The target is an addiction module toxin of the RelE/StbE family, from Alphaproteobacteria.

Target sequence: MGVPGHQGVKVEYSARARRDLELAEAEMAARSPSGARRVLLRLAKRIHDLVDMPFQGRISRVAGARELVVTRTPYIVFYNVTDDVVTILTVRHAARKPLG

Starting nanobody, numbered sequentially along the chain: QVQLVESGGGLVQAGGSLRLACIASGRTSNIAAIAWFRQAPGKEREFVAAIFPGIDFPYYGESVKGRFTISRDNAKNTVYLQMNRLKPEDTAVYFCAAATTDSDEEDFDDAFTFWGQGTQVTVSS

In silico complex, binder last:
């Protein structure tokens, strides 16, 4: 039995986050096209979960942001929740320097 | 449960175009990805293109990149595959498939557990 998501919660992507995804895809696909597809699917699944559970990510050191650690990938999704909108701020490789 | 129905296949001359449609129904809110796969006789199923509805991000197999465009109409629960500059080697049965958010399969292809019945695309030389 699934619990339906919150009515009206929307997910939006910043221009930075879309560029981050494009760059991550290009880098992964150069090494392994099948690996890139796998990671993109997992990112999509985890980001979709924010429609139902927008506060599941931990509070970030970046003020006003939350972090969703995407297990079995090297990526962390930074987002905020304002009103009924989840905004994906950036998608970063976990090995990069911390923000802020 | 997700149900998928493909349409738009047919016979076309090399260099021509076709547009396939995949209409999703049922529990579509749980769809994490819609993909097109194709299978020619005697060959293994090949990934063609995918779209990730949450991020609306298209991804293409190398053999079709630049020629095919995947897109989504959220209001109609429909995913389109615009196929341009078709070649005889594009001849295959094209399947629409969905991966749902509650799948725990790690392999990309195995995550697609809902499939349409397929639509034939034939490209004559």
């Amino acid at each position: 039995m699934g619990v339906p998501g919150h009515q009206g919660v929307k997910v939006e992507y910043s221009a930075r986050a879309r560029r981050d995804l494009e760059l991550a895809e290009a880098e992964m696909a150069a090494r392994s096209p099948s690996g890139a597809r796998r990671v993109l699917l997992r990112l999509a699944k985890r980001i979709h979960d924010l429609v139902d559970m927008p506060f599941q990510g931990r509070i970030s050191r970046v003020a006003g942001a939350r972090e969703l650690v995407v297990t079995r990938t090297p990526y962390i999704v930074f987002y905020n929740v304002t009103d009924d909108v989840v905004t994906i701020l950036t998608v970063r490789h976990a090995a990069r320097k911390p923000l802020g | 449960q997700v149900q998928l129905v493909e349409s738009g296949g047919g016979l076309v001359q090399a260099g021509g175009s076709l547009r396939l449609a995949c209409i999703a129904s049922g529990r579509t809110s749980n769809i994490a990805a819609i993909a097109w796969f194709r299978q020619a006789p005697g060959k293994e199923r090949e990934f063609v293109a995918a779209i990730f509805p949450g991020i609306d991000f298209p991804y293409y197999g190398e053999s079709v990149k630049g020629r095919f465009t995947i897109s989504r109409d959220n209001a109609k629960n429909t995913v389109y595959l615009q196929m341009n500059r078709l070649k005889p080697e594009d001849t295959a049965v094209y399947f629409c498939a969905a991966a749902t958010t509650d799948s725990d399969e790690e392999d990309f292809d195995d995550a697609f557990t809902f499939w349409g019945q397929g639509t034939q695309v034939t490209v004559s030389s």

All structures and outcomes here are computed rather than measured, so real binding may differ.

The first design makes two changes in the nanobody's CDR2, F57->I and Y59->F. F57 lies against the target's L21, E22, E25 and L40, while Y59 covers a neighboring patch and hydrogen bonds to the backbone of target P33. Predicted binding is essentially unchanged. Isoleucine keeps only the L21 and E22 contacts and phenylalanine loses the hydrogen bond, so those lost interactions seem dispensable.

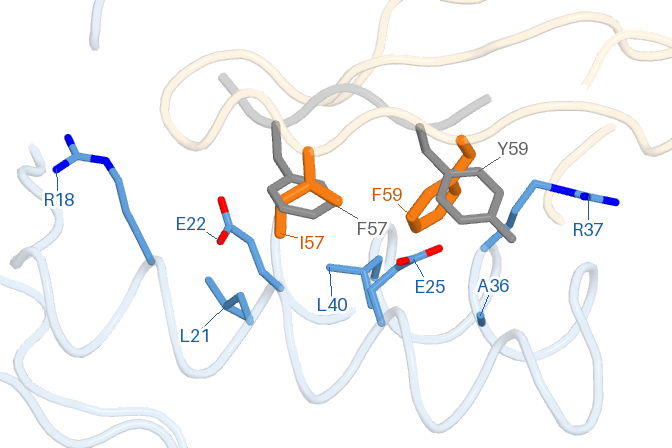
F57->I and Y59->F near target L21, E22, E25 and L40, with old side chains gray, new ones orange and target residues blue. Dashes in these pictures mark polar contacts in a single prediction; the discussion ignores those that don't recur across predictions.

Next come F52->V in CDR2 and S103->E in CDR3. F52 rests on the target's L40, L41 and A44, and the S103 backbone hydrogen bonds to target K45. The calculation disfavors the pair. That bond survives, and binder D104 gains salt bridges to target R42 and R72, but valine only grazes A44. Lost hydrophobic cover is a plausible cause, though the changes are not separated.

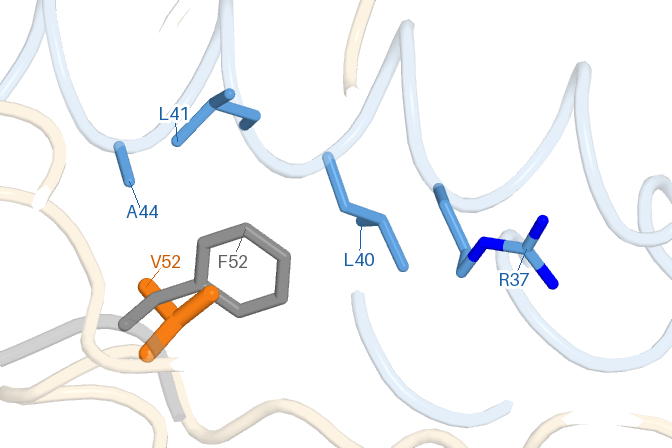
F52->V beside target L40, L41 and A44.

D104->T alters a CDR3 residue with no lasting target contact in the template, the best design so far. The prediction holds level. Threonine makes no contact either, suggesting that this charge matters little.

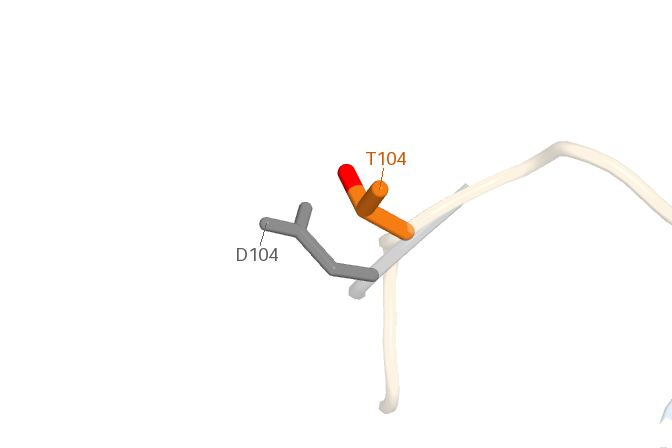
D104->T, with no target residue close enough to show.

D107->Y, F108->L and D109->K rewrite a stretch of CDR3. Of the old residues, only F108 consistently touches the target, at R37 and L41. The result is a large predicted loss, and the model cannot place the nanobody reliably. Shrinking F108 could be responsible, as could making the loop more positive beside an arginine-rich helix.

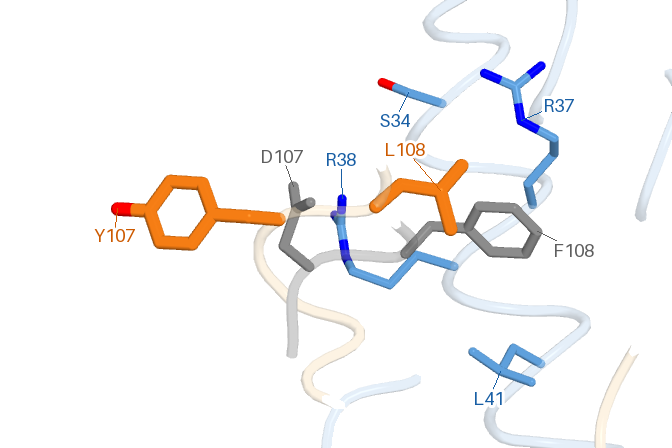
D107->Y and F108->L near target R37, R38 and L41.

F52->R replaces the ring that covers target L40, L41 and A44. This is predicted to impair binding severely. No dependable binding geometry emerges, probably because a positive charge is ill suited to a greasy patch next to target R37.

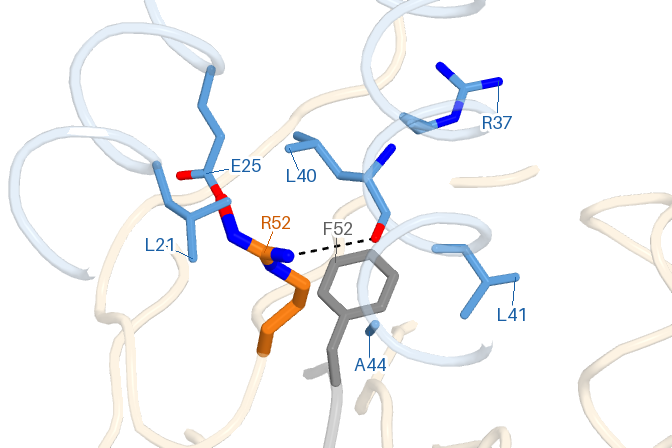
F52->R among target R37, L40, L41 and A44.

Another design pairs N30->S in CDR1 with G54->A in CDR2. N30 just brushes the target's H48, and G54 its Y13. It outperforms by a wide margin in silico and becomes the template. S30 makes no regular contact, but A54 nestles against target A44 and H48 and forms a backbone hydrogen bond to Y13. Binder Y59 also reaches target A29. The new methyl may fill a small gap, although it is not tested alone.

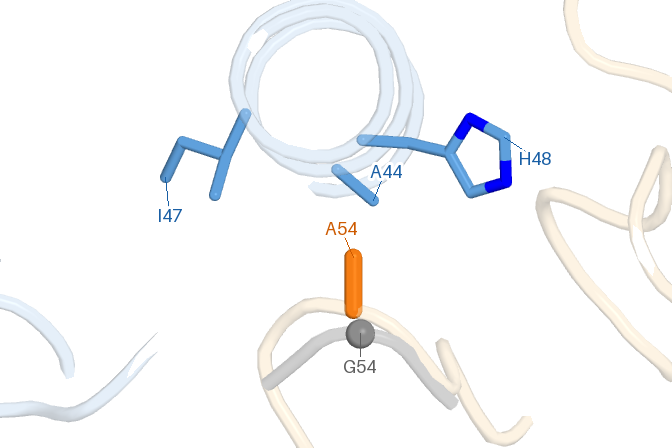
G54->A next to target A44, I47 and H48.

In CDR3, T101->V, D107->E and F112->I arrive together. T101 leans on target H48, while the other two stay clear of the target. The calculation favors the set, and all three carry forward. V101 keeps the H48 contact, E107 just reaches target R38, and I112 touches nothing, while binder D109 gains a salt bridge to target R37. Better charge pairing may contribute, but the credit cannot be divided.

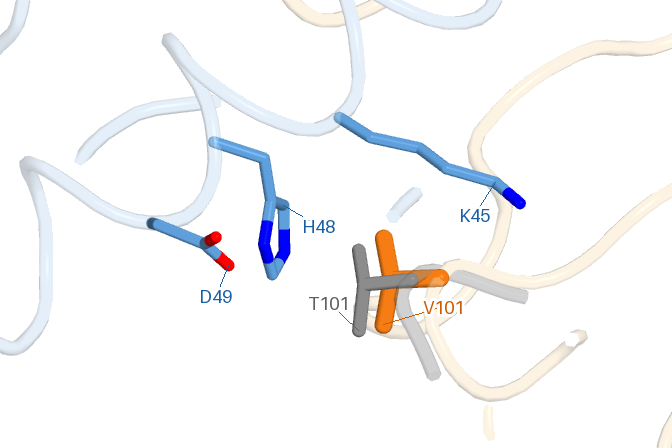
T101->V near target K45, H48 and D49.

F52->W enlarges the ring on target L40, L41 and A44. The design underperforms in silico. Tryptophan keeps these contacts and adds target R37, so its bulk may strain the fit despite the extra coverage.

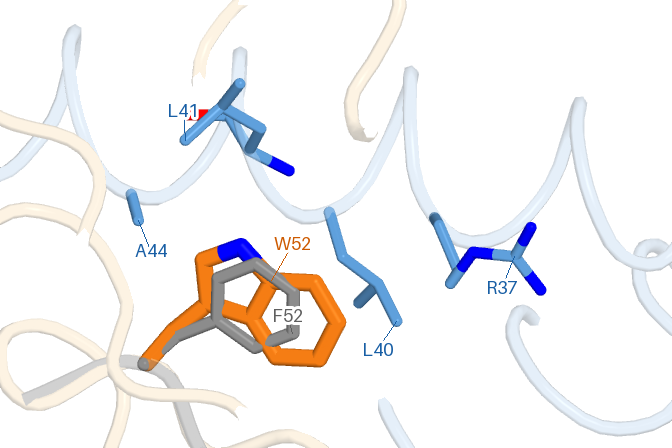
F52->W against target R37, L40, L41 and A44.

S30->N, F52->Y and P53->L follow, spanning CDR1 and CDR2. Only F52 has steady partners, the same hydrophobic trio on the target. The calculation sees little difference. Tyrosine holds that patch and hydrogen bonds to the backbone of target R37, L53 meets target M1, and N30 stays out of contact. A ring of phenylalanine's shape seems acceptable at 52, at least in this company.

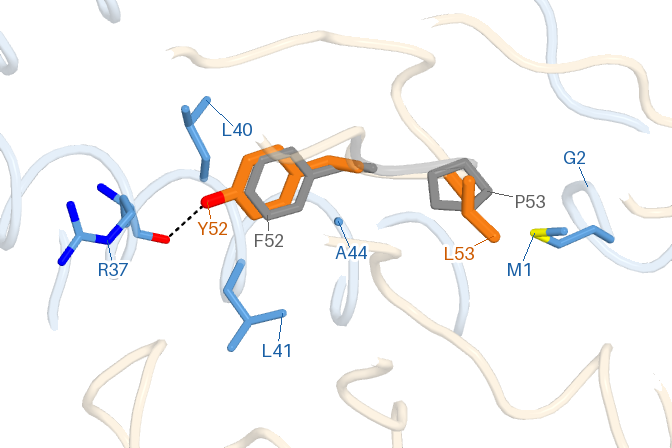
F52->Y and P53->L with target M1, R37, L40, L41 and A44.

P53->G removes a rigid CDR2 residue that has no consistent contact with the target. It brings a predicted loss. Glycine makes no contact either, and its flexibility may loosen the loop that positions binder F52 and A54.

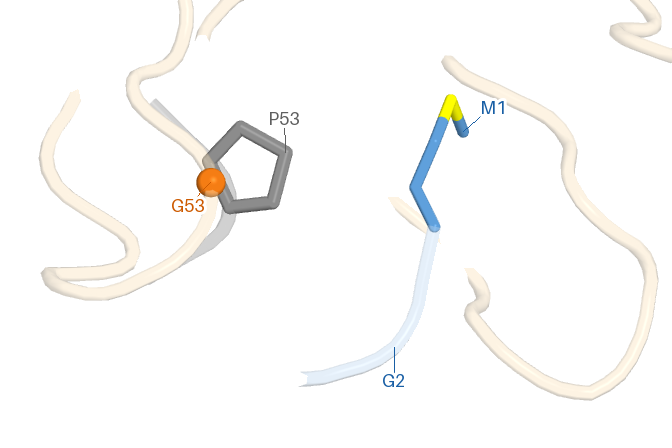
P53->G near target M1 and G2.

P53->I puts a branched side chain in place of the same noncontacting proline. This change is predicted to improve binding and joins the template. I53 has no steady partner itself, but neighboring A54 now reaches target I47. The benefit is probably indirect, through the shape of the loop.

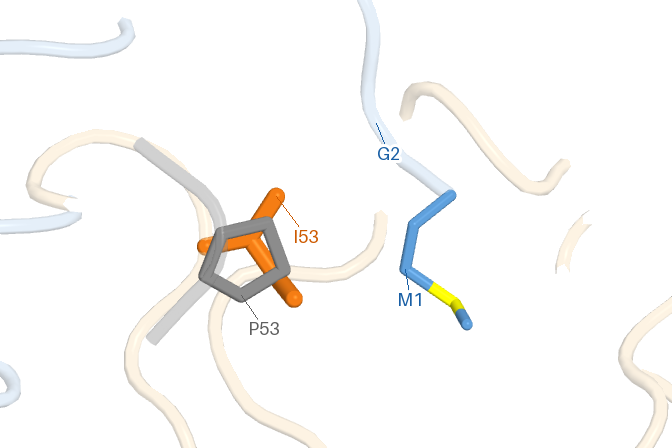
P53->I near target M1 and G2.

The next design combines Y59->E in CDR2 with E106->Q and E107->W in CDR3. Y59 spreads over the target's E25, A29, A36, R37 and L40, while E106 and E107 now form salt bridges with target R72 and R38, respectively. The calculation is indifferent. E59 sits near the like-charged target E25, and both bridges disappear, along with that of binder D109. However, Q106 hydrogen bonds to R38 and W107 lies against target S34 and R38, which may compensate.

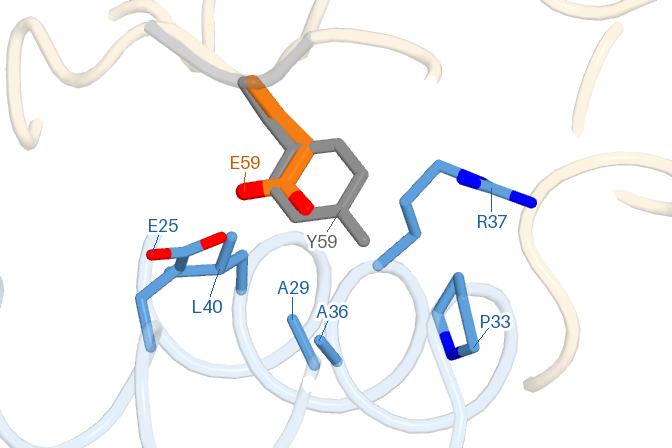
Y59->E facing target E25, A29, R37 and L40.

I53->Y and V101->W add aromatics to CDR2 and CDR3. I53 is out of steady contact, and V101 touches target H48. This combination is disfavored by the calculation. Y53 skims target A44, and W101 covers A44, K45 and H48, hydrogen bonding to the histidine. Yet binder S29 loses its backbone bond to H48, and A54 leaves target I47. The larger residues may displace well-seated neighbors.

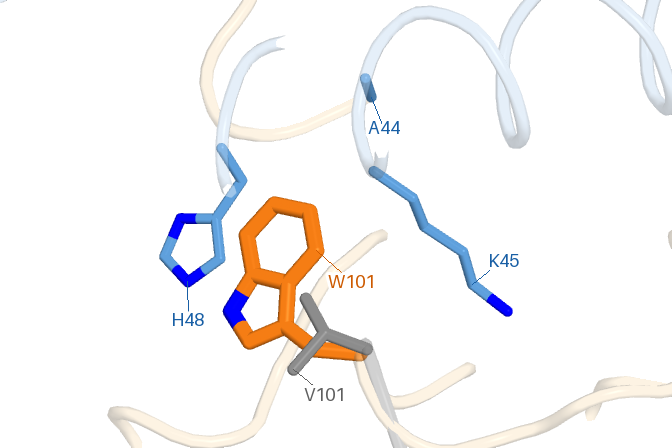
V101->W beside target A44, K45 and H48.

F52->L trades the ring on target L40, L41 and A44 for an aliphatic side chain. A large predicted loss follows. Leucine touches the same residues, but binder I55 loses its backbone hydrogen bond to target R18. Hydrophobicity alone seems insufficient here, and the flat ring may help seat the whole loop.

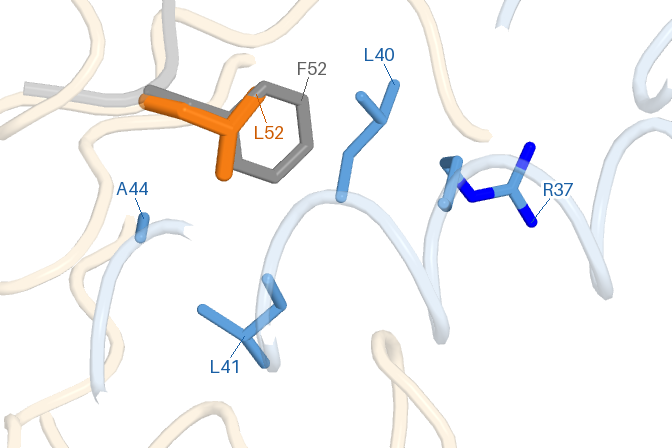
F52->L against target L40, L41 and A44.

I34->L changes a CDR1 residue that does not engage the target. In silico, the design matches the template. Leucine also stays out of the interface, as might be expected of such a conservative swap.

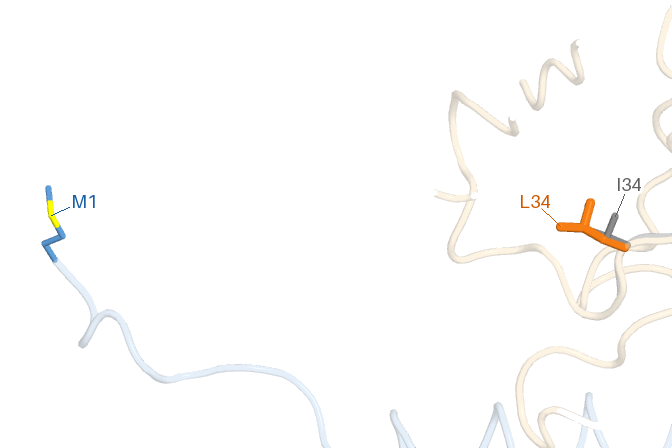
I34->L with target M1.

I31->F and I34->Y in CDR1 accompany Y59->A in CDR2. Neither isoleucine has a regular target partner, whereas Y59 covers its broad patch and bonds to the backbone of target P33. Predicted binding stays about level. F31 grazes target H48, Y34 makes no contact, and A59 only skims target R37 and L40. Y59 appears less important than its footprint suggests, unless the CDR1 changes offset its removal.

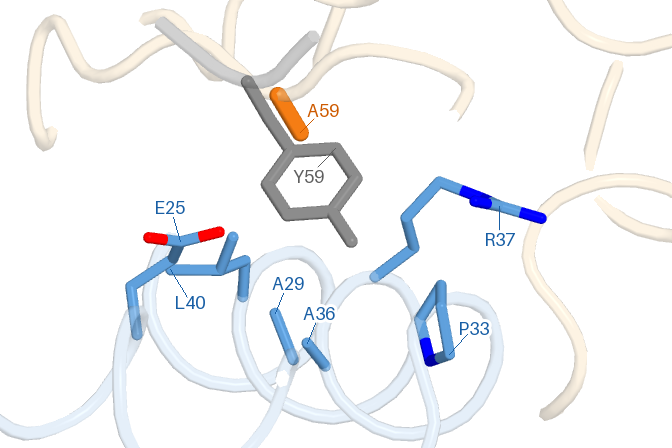
Y59->A opposite target E25, A36, R37 and L40.

A54->L enlarges the CDR2 side chain tucked against target A44, I47 and H48. The change is predicted to impair binding. Leucine keeps I47, H48 and the backbone bond to target Y13, but both it and binder I55 lose touch with A44. The space probably suits a methyl and little more.

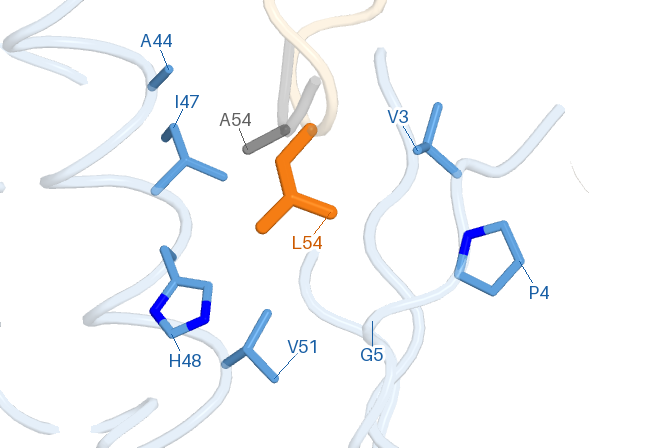
A54->L among target A44, I47, H48 and V51.

A99->Y alters a CDR3 residue that lightly touches target L41. It underperforms the template in silico. Tyrosine makes fuller contact with L41, so the contacts do not explain the drop.

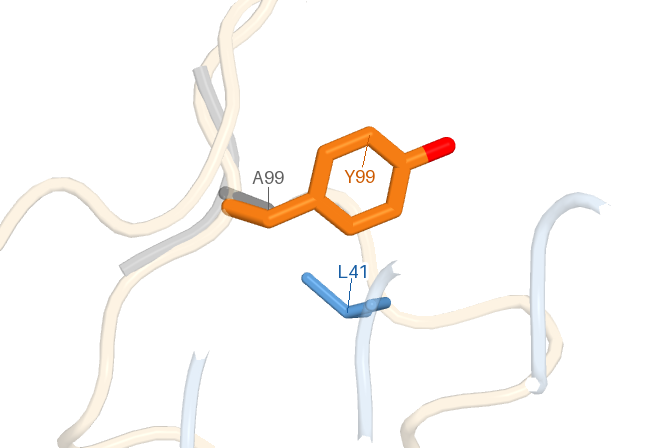
A99->Y next to target L41.

The best design overall carries N30->S, P53->I, G54->A, T101->V, D107->E and F112->I. The calculation strongly favors it over the start and models its interface with confidence.

Final sequence: QVQLVESGGGLVQAGGSLRLACIASGRTSSIAAIAWFRQAPGKEREFVAAIFIAIDFPYYGESVKGRFTISRDNAKNTVYLQMNRLKPEDTAVYFCAAATVDSDEEEFDDAITFWGQGTQVTVSS

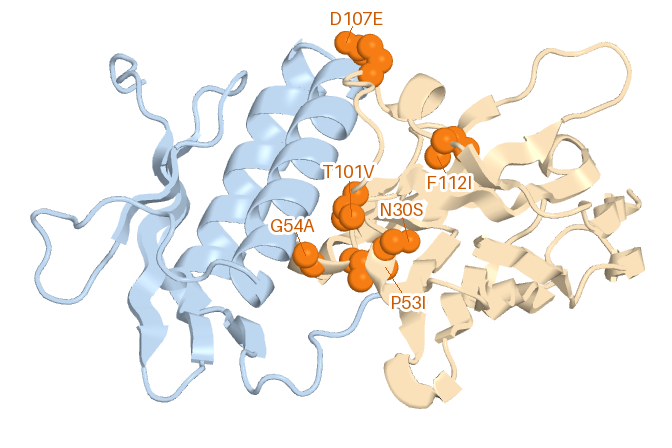
The final complex, with the target pale blue, the nanobody pale orange and the changed side chains as orange spheres.

For this target, the predictions favor a precisely fitted CDR2 against the helix running from R37 to H48. Binder position 52 wants phenylalanine, or possibly tyrosine, over target L40, L41 and A44. Position 53 does best with isoleucine, apparently to shape the loop, and 54 with a small alanine against target A44, I47 and H48. Backbone bonds from binder 54 and 55 to target Y13 and R18 complete this core. Binder F57 and Y59 extend the footprint but seem more replaceable.

In CDR3, the favored design places a compact valine at 101 against target H48, and F108 against target R37 and L41. Binder E106, E107 and D109 pair with target R72, R38 and R37, although these bridges can be traded for other contacts. The predictions argue against arginine, leucine or tryptophan at binder position 52, glycine at 53, and bulk at 54 or 99. With less certainty, they also discourage tryptophan at 101, and shrinking F108 while stripping away its acidic neighbors.